Side-chain swaps in a nanobody designed against a Desulfurella DUF721 protein

The chosen site on the DUF721 domain-containing protein from Desulfurella posed a problem of mixed chemistry. Its helices presented leucine, isoleucine and tryptophan side chains among charged and polar ones, and the adjoining loops were largely polar. A binder had to cover the nonpolar surface while providing partners for the polar groups it buried. All structures described here, and every gain, loss or lack of change, were computed rather than measured.

Target sequence: MALVDISTATFDLLKDLGLERAVYIVKAKDIFRQLNFDENSVCVLNYKEGTLTLGVCNSIWHQEIENIKDIIIKKLNELSSDLKFDTIVVKEINL

Starting nanobody (VHH) sequence: QVQLVESGGALVQPGGSLRLSCAASGFTSKIGIIRWYRQAPGKEREWVAGMYVAVGYLSYEDSVKGRFTISRDDARNTVYLQMNSLKPEDTAVYYCNVLAVNEYWGQGTQVTVSS

Modelled complex:
Amino acid sequence: MALVDISTATFDLLKDLGLERAVYIVKAKDIFRQLNFDENSVCVLNYKEGTLTLGVCNSIWHQEIENIKDIIIKKLNELSSDLKFDTIVVKEINL
Amino acid sequence: QVQLVESGGALVQPGGSLRLSCAASGFTSKIGIIRWYRQAPGKEREWVAGMYVAVGYLSYEDSVKGRFTISRDDARNTVYLQMNSLKPEDTAVYYCNVLAVNEYWGQGTQVTVSS
């Protein structure tokens, strides 16, 4: 019996149960965490079909993320093996 | 209590070099953006250099590109501004600025380049 990658097997099971969107959001969060933003300043709210939605804690962080959106997208695509990041949407929230 | 303390300001001749330091302490959240500003006598404070820590992106005001370098020592929680080929127009009080969840300013360090 061939060795089964636990993360791959878990993903296949969730996909079979129709939970694929939740899996993609978890994957996007894991990739974004590698950039080491403070979670009280910037966090992932959602991911759908190449669009990453980030929550920011205030208007200063809103502007700063807008300033570097393209750099963030490039870095995320370099880190990701199976998700593509095309667009970032920023929302101000209480974190 | 969050503190930013600049040091390293001095009197230097044109063409000289200085390294400014900014010691950061008391932060309870990750530092996201590190910046240096300067204010010359009778002028408004202006941005000089910045570092977006998470993505490693460095940026510089046009008049200092190629002469100034922003850097960070993670182990010492200290930020640096290496200033080379200094000119009289670089004379100013230099301020460290940090954006974590909130924005913080240091008290400044005086750099004087005498012609």
């Amino acid at each position: 019996m061939a060795l089964v990658d636990i993360s791959t097997a878990t993903f296949d099971l969730l996909k079979d149960l129709g939970l694929e969107r939740a899996v993609y959001i978890v994957k996007a969060k894991d990739i974004f965490r590698q950039l080491n933003f403070d979670e009280n300043s910037v966090c992932v709210l959602n991911y759908k079909e190449g669009t990453l939605t980030l929550g920011v804690c205030n208007s200063i962080w809103h502007q700063e993320i807008e300033n570097i959106k393209d750099i963030i997208i490039k870095k995320l695509n370099e880190l990701s093996s199976d998700l593509k990041f095309d667009t970032i949407v920023v929302k101000e929230i209480n974190l | 209590q969050v503190q930013l303390v600049e040091s390293g300001g001095a009197l230097v001749q044109p063409g000289g070099s200085l390294r400014l330091s900014c010691a950061a302490s008391g932060f309870t959240s990750k530092i996201g953006i590190i910046r240096w500003y300067r204010q010359a006598p009778g002028k408004e404070r202006e941005w000089v250099a910045g570092m977006y820590v998470a993505v490693g992106y460095l940026s510089y005001e046009d008049s200092v590109k190629g002469r100034f370098t922003i850097s960070r020592d993670d182990a010492r929680n200290t930020v640096y501004l290496q200033m080379n080929s200094l000119k009289p127009e670089d004379t100013a009080v230099y301020y460290c600025n940090v954006l974590a969840v909130n924005e913080y300013w240091g008290q400044g360090t005086q750099v004087t380049v005498s012609s």

Residues were numbered sequentially along each chain, not by an antibody scheme. In the starting model, the binder's CDR1 reached target D38, W61 and E64. CDR2 lay along the helical stretch from target E64 to K75 and also touched L35 and F37, while CDR3 met target N40, N58, I60 and W61. Each step altered the best design so far, called the template, and was compared with it. Swaps were carried forward only where stated.

Step 1. The swap was L to G at position 99 in CDR3, where the leucine had rested against target I60 and W61. Predicted affinity fell sharply. Glycine only grazed W61, and the loss of the side chain probably left this hydrophobic patch uncovered while making the loop more flexible.

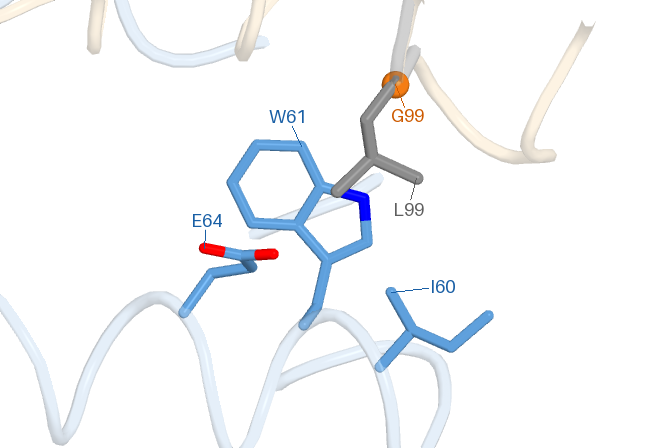
L to G at position 99 near target I60, W61 and E64, with the old side chain gray, the new one orange and target residues blue, as in all close-ups. These views use one predicted model apiece and draw its polar contacts as dashes; the discussion ignores those that don't recur across predictions.

Step 2. Two swaps were made, I to D at position 33 in CDR1 and A to M at position 54 in CDR2. The isoleucine had contacted target W61 and E64, and the alanine target L35 and F37. The pair was predicted to destabilize the complex greatly. Binder D33 placed a negative charge near target E64, while M54 reached target N36, F37, W61 and E64, and binder Y52 lost its hydrogen bond to E64. Charge repulsion and crowding were both plausible causes and could not be separated.

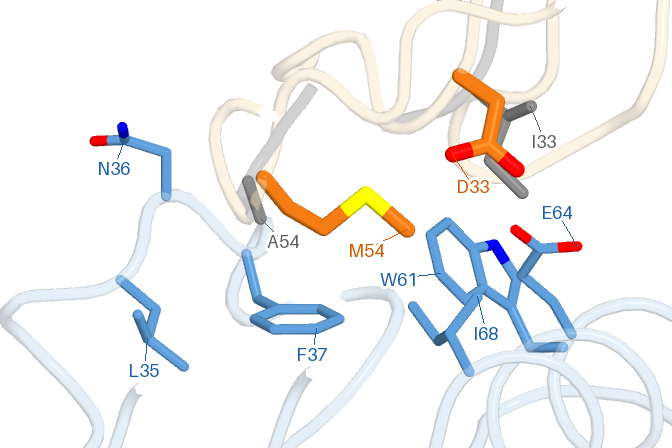
I to D at position 33 and A to M at position 54, with target L35, N36, F37, W61, E64 and I68.

Step 3. The swap was Y to F at position 57 in CDR2, whose ring had lain against target I71. Predicted affinity was essentially unchanged, and the template was kept. Phenylalanine made the same contact, suggesting that the hydroxyl contributed little.

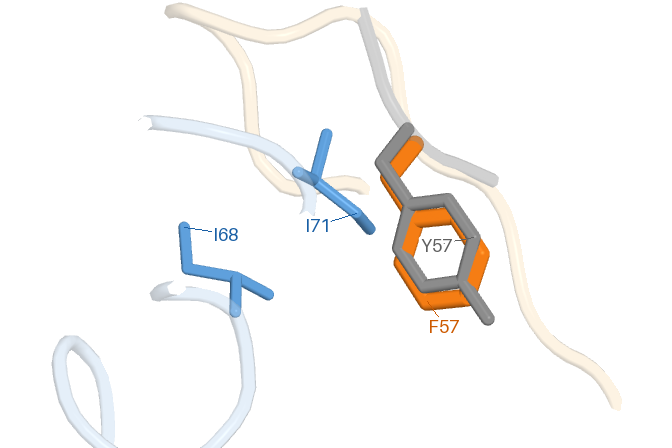
Y to F at position 57, with target I68 and I71.

Step 4. G to K at position 32 was combined with I to M at position 33, both in CDR1. The glycine had only brushed target W61, whereas the isoleucine had pressed against W61 and E64. This variant was expected to be a much weaker binder. Its placement on the target was too uncertain for contacts to be read. Longer side chains may not have fitted beside the tryptophan, but neither swap could be blamed individually.

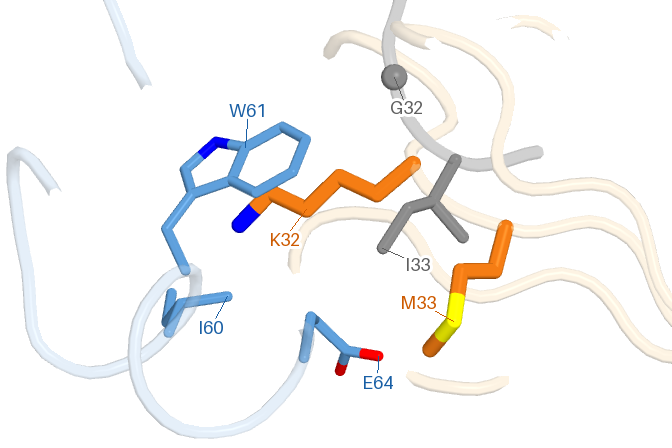
G to K at position 32 and I to M at position 33, with target I60, W61 and E64.

Step 5. The swaps were Y to I at position 52 and Y to F at position 57, both in CDR2. Binder Y52 had hydrogen-bonded to target E64 and N67 and leaned on E64 and I68, while Y57 had touched I71. The design scored far below the template. I52 retained only the I68 contact, and F57 still met I71. Because the swap at 57 had been neutral alone, the likelier cause was the loss of the ring and hydroxyl at 52.

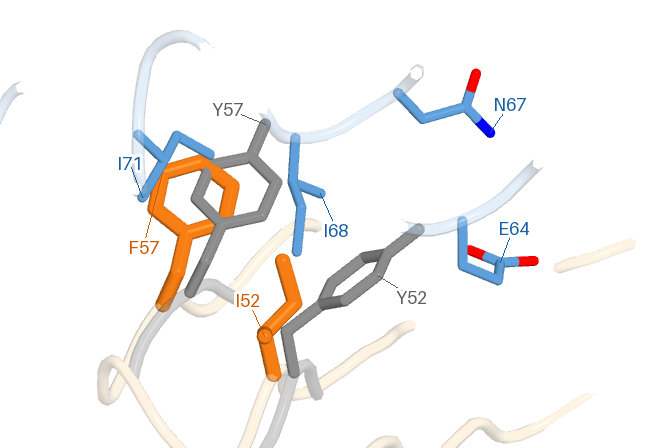
Y to I at position 52 and Y to F at position 57, with target E64, N67, I68 and I71.

Step 6. The swap was L to I at position 99, where the leucine had covered target I60 and W61. It was expected to enhance affinity, and this design became the template. Isoleucine touched the same residues, so the contacts did not explain the gain. Its branch next to the backbone may have fitted the patch more closely or steadied CDR3.

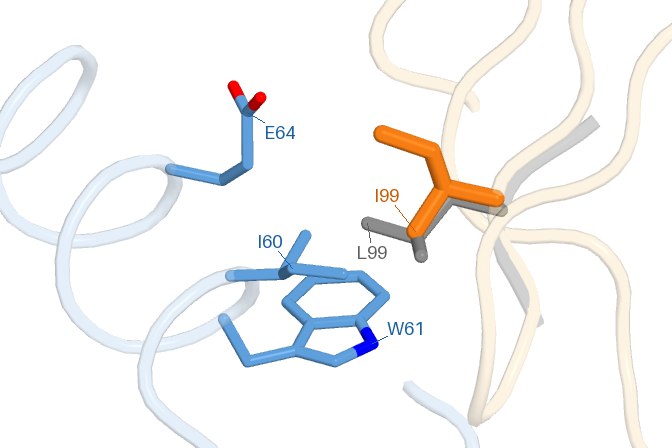
L to I at position 99, with target I60, W61 and E64.

Step 7. The swap was A to Y at position 100 in CDR3, where the alanine had formed a backbone hydrogen bond with target W61. Predicted affinity fell. Y100 kept that bond and added a backbone bond to target S41, and binder K30 came against target N36. These additions did not account for the decline, although the ring apparently found no surface to cover.

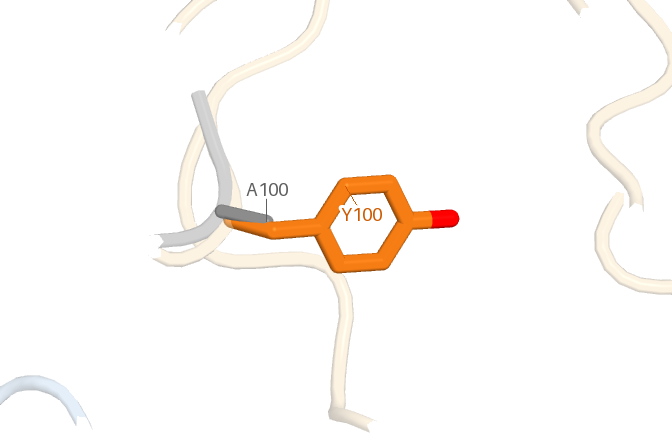
A to Y at position 100, with no target residue near enough to be drawn.

Step 8. A to F at position 100 was paired with V to Y at position 101 in CDR3. The backbone at these positions had hydrogen-bonded to target W61 and N58, respectively, and the valine had also touched N40. The swaps were predicted to destabilize the complex. Both bonds survived, but the N40 contact disappeared, as did the backbone bond from binder K30 to target D38. The added bulk may have disturbed the fit against the target's polar loop.

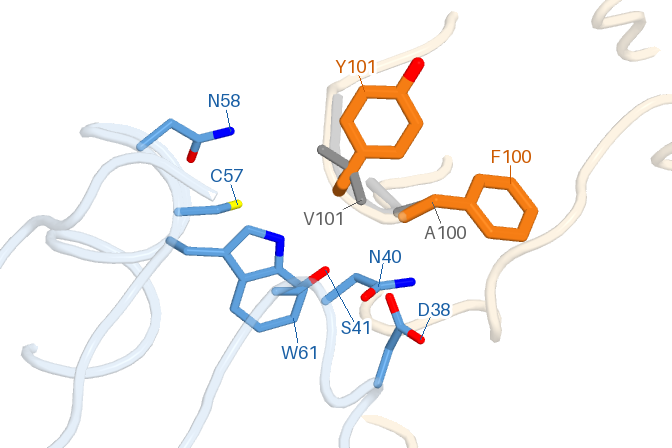
A to F at position 100 and V to Y at position 101, with target D38, N40, S41, C57, N58 and W61.

Step 9. The swaps were I to L at position 33 and R to V at position 35, both in CDR1. The isoleucine had met target W61 and E64, and the arginine had formed a salt bridge with E64. Together they were expected to reduce affinity severely. No reliable bound arrangement emerged. Valine could not pair with the glutamate's charge, a plausible cause, though the altered branching at 33 may also have mattered.

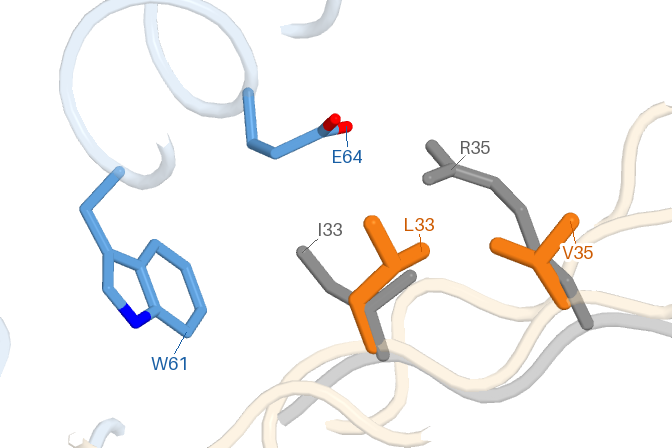
I to L at position 33 and R to V at position 35, with target W61 and E64.

Step 10. A to I at position 54 accompanied V to F at position 101. In this template the alanine had touched target F37, while the valine had contacted N40 and bonded through its backbone to N58. The variant scored well below the template. I54 spread across target L35, N36 and F37, and F101 added target C57 to the valine's contacts. The wider contact may have reflected crowding at either position.

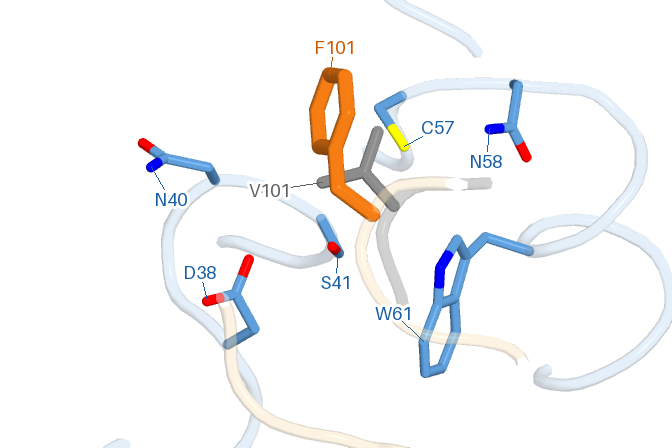
V to F at position 101, with target D38, N40, S41, C57, N58 and W61.

Step 11. The swap was S to E at position 29 in CDR1, where the serine had scarcely reached target D38. The design scored level with the template and was not adopted. Glutamate lay against D38, and any benefit from that contact may have been offset by their shared negative charge.

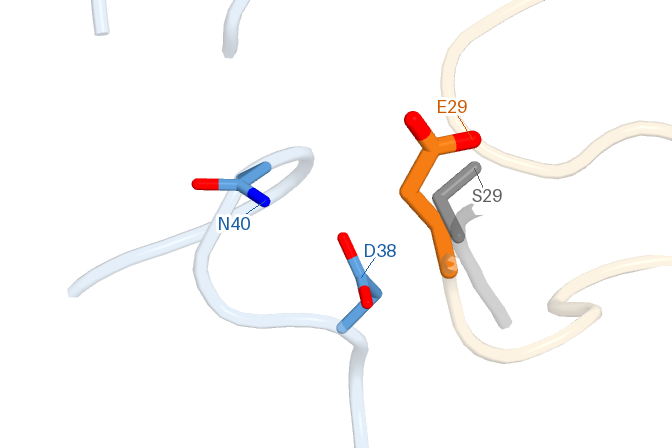
S to E at position 29, with target D38 and N40.

Step 12. The swap was I to F at position 33, where the isoleucine had sat against target W61 and E64. A large fall in affinity was predicted. Phenylalanine touched the same residues, but binder V101 lost contact with target N40. The ring was probably too large for this space and displaced other parts of the interface.

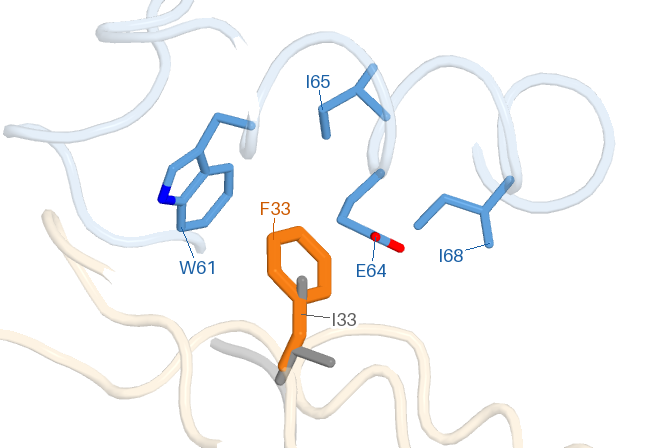
I to F at position 33, with target W61, E64, I65 and I68.

Step 13. The swap was A to E at position 54, whose methyl group had rested on target F37. The result was expected to be a far weaker binder. Glutamate still met F37, and binder V55 gained contact with target I68. A longer, charged side chain probably suited this nonpolar spot poorly, since a carboxylate gives up favorable hydration when buried without a partner.

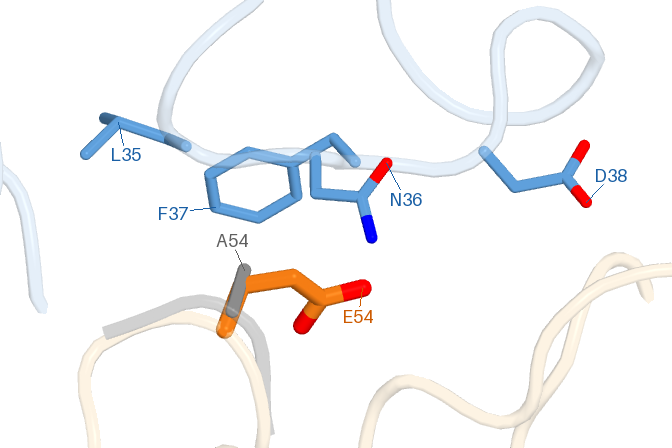
A to E at position 54, with target L35, N36, F37 and D38.

Step 14. The swaps were S to N at position 29 and I to V at position 33. The serine had made only glancing contact with target D38, and the isoleucine had lain against W61 and E64. The pair was predicted to stabilize the complex, and both swaps entered the template. N29 rested on D38 and hydrogen-bonded to it, while V33 preserved the isoleucine's contacts with less bulk. An amide donor suits a carboxylate, and valine may have eased a tight fit, but neither swap was tested alone.

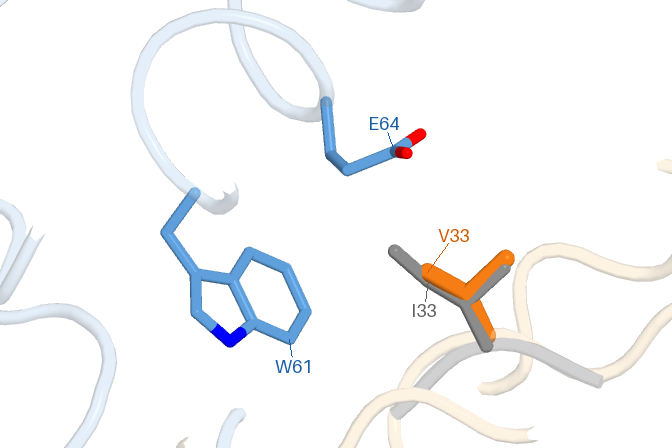
I to V at position 33, with target W61 and E64.

Step 15. Y to V at position 52 was combined with Y to F at position 57. The first tyrosine had hydrogen-bonded to target E64 and N67 and contacted E64 and I68, and the second had covered I71. Predicted affinity dropped steeply. V52 touched only I68, while F57 stayed on I71. As in step 5, an aliphatic side chain at 52 apparently could not replace a ring bearing a hydrogen-bonding group.

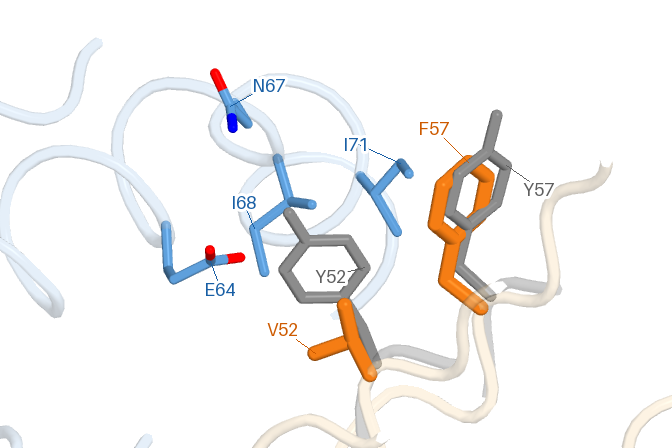
Y to V at position 52 and Y to F at position 57, with target E64, N67, I68 and I71.

Step 16. The swap was V to T at position 55 in CDR2, where the valine had nestled among target I71, I72 and K75. It was expected to reduce affinity greatly. Threonine kept I71 and made a backbone hydrogen bond with K75, but no longer lay against I72 or K75. Because the two side chains are similar in shape, the cost probably came from putting a hydroxyl into a hydrophobic patch.

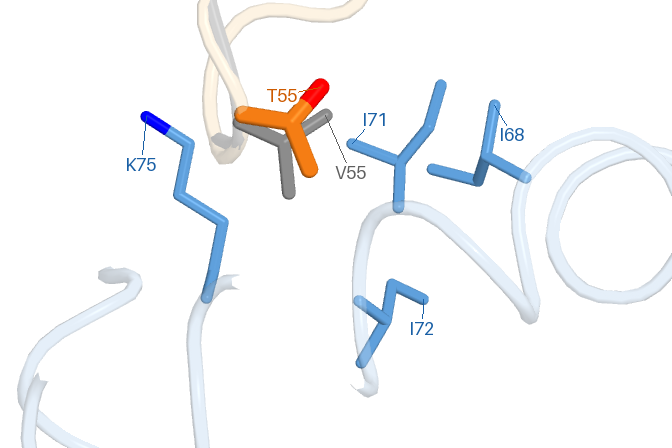
V to T at position 55, with target I68, I71, I72 and K75.

Step 17. The swaps were R to K at position 35 and A to V at position 54. The arginine had been ion-paired with target E64, and the alanine had touched target F37. The design scored below the template. Lysine maintained the salt bridge, and V54 extended to target L35 and N36 as well as F37. Lysine may have paired less well than arginine, or valine may have crowded the loop, consistent with the other enlargements at 54.

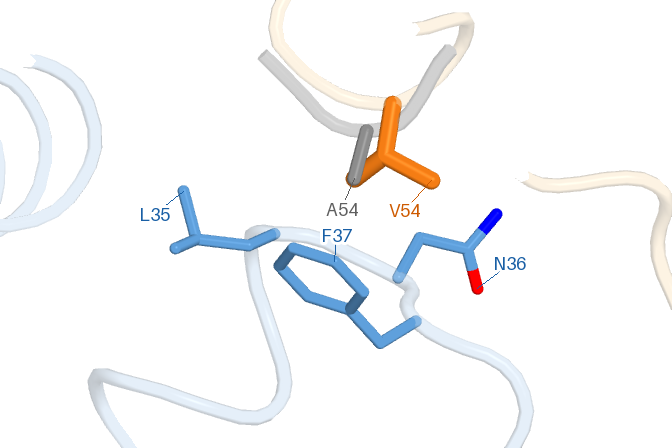
A to V at position 54, with target L35, N36 and F37.

Step 18. The swap was Y to W at position 52, where the tyrosine had linked target E64 and N67 by hydrogen bonds and rested on E64 and I68. The variant was expected to be a weaker binder. Tryptophan kept the E64 bond and the I68 contact but lost N67, and binder V33 parted from target W61. The indole seemed to reproduce only part of the tyrosine's role, which could explain a milder loss than in the designs carrying isoleucine or valine here.

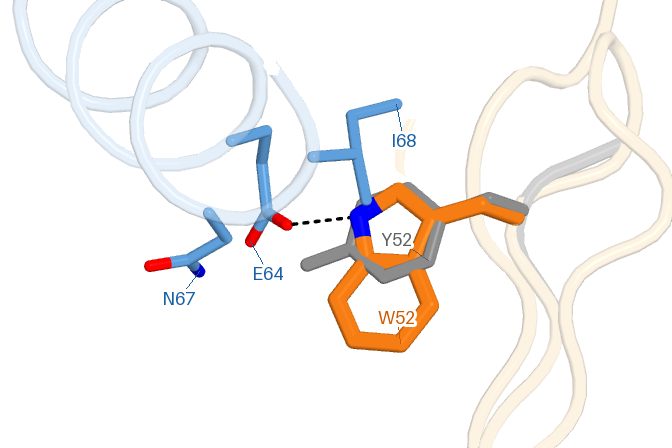
Y to W at position 52, with target E64, N67 and I68.

Step 19. N to R at position 29 was paired with G to A at position 32. The asparagine had touched and hydrogen-bonded to target D38, and the glycine had been in marginal contact with W61. Predicted affinity fell. R29 formed a salt bridge with D38 and hydrogen bonds to target S41 and the N40 backbone, and A32 pressed on W61. However, binder V33 and I99 both lost W61, and K30 lost its backbone bond to D38. Either swap might have shifted the loops, trading established contacts for less useful ones.

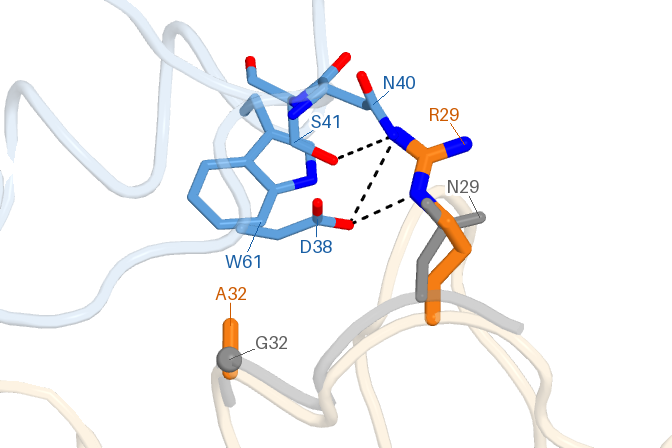
N to R at position 29 and G to A at position 32, with target D38, N40, S41 and W61.

The best design overall came from step 14 and carried S to N at position 29, I to V at position 33 and L to I at position 99. It was expected to be a stronger binder than the starting nanobody, and its interface was modelled with confidence.

Final nanobody sequence: QVQLVESGGALVQPGGSLRLSCAASGFTNKIGVIRWYRQAPGKEREWVAGMYVAVGYLSYEDSVKGRFTISRDDARNTVYLQMNSLKPEDTAVYYCNVIAVNEYWGQGTQVTVSS

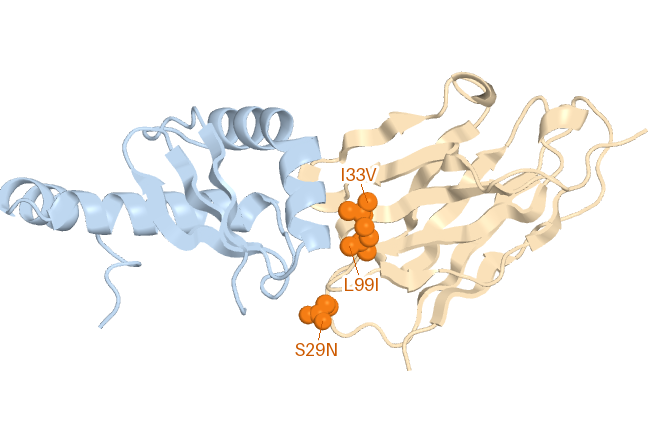
The whole final complex, with the target pale blue, the binder pale orange and the side chains that differ from the start shown as orange spheres.

For this target, the predictions favored compact, branched hydrophobic side chains around I60 and W61, namely binder I99 and V33. Target E64 was best served by arginine at binder position 35 and tyrosine at 52, which also reached N67 and I68. The patch around target I71, I72 and K75 suited a nonpolar valine at 55, with tyrosine or phenylalanine at 57 covering I71. Along the target's loops, the preferred binder residues were alanine at 54 beside F37, asparagine at 29 beside D38, and modest side chains at 100 and 101, where the backbone supplied hydrogen bonds.

The predictions argued against removing the side chain at 99, replacing the tyrosine at 52, and placing polar or charged groups at 54 or 55. Added bulk at 32, 33, 54, 100 or 101 was also disfavored, although much of that evidence came from paired swaps. Extra contacts often accompanied lower predicted affinity, so the models favored a close fit that preserved the existing interactions with target W61 and E64.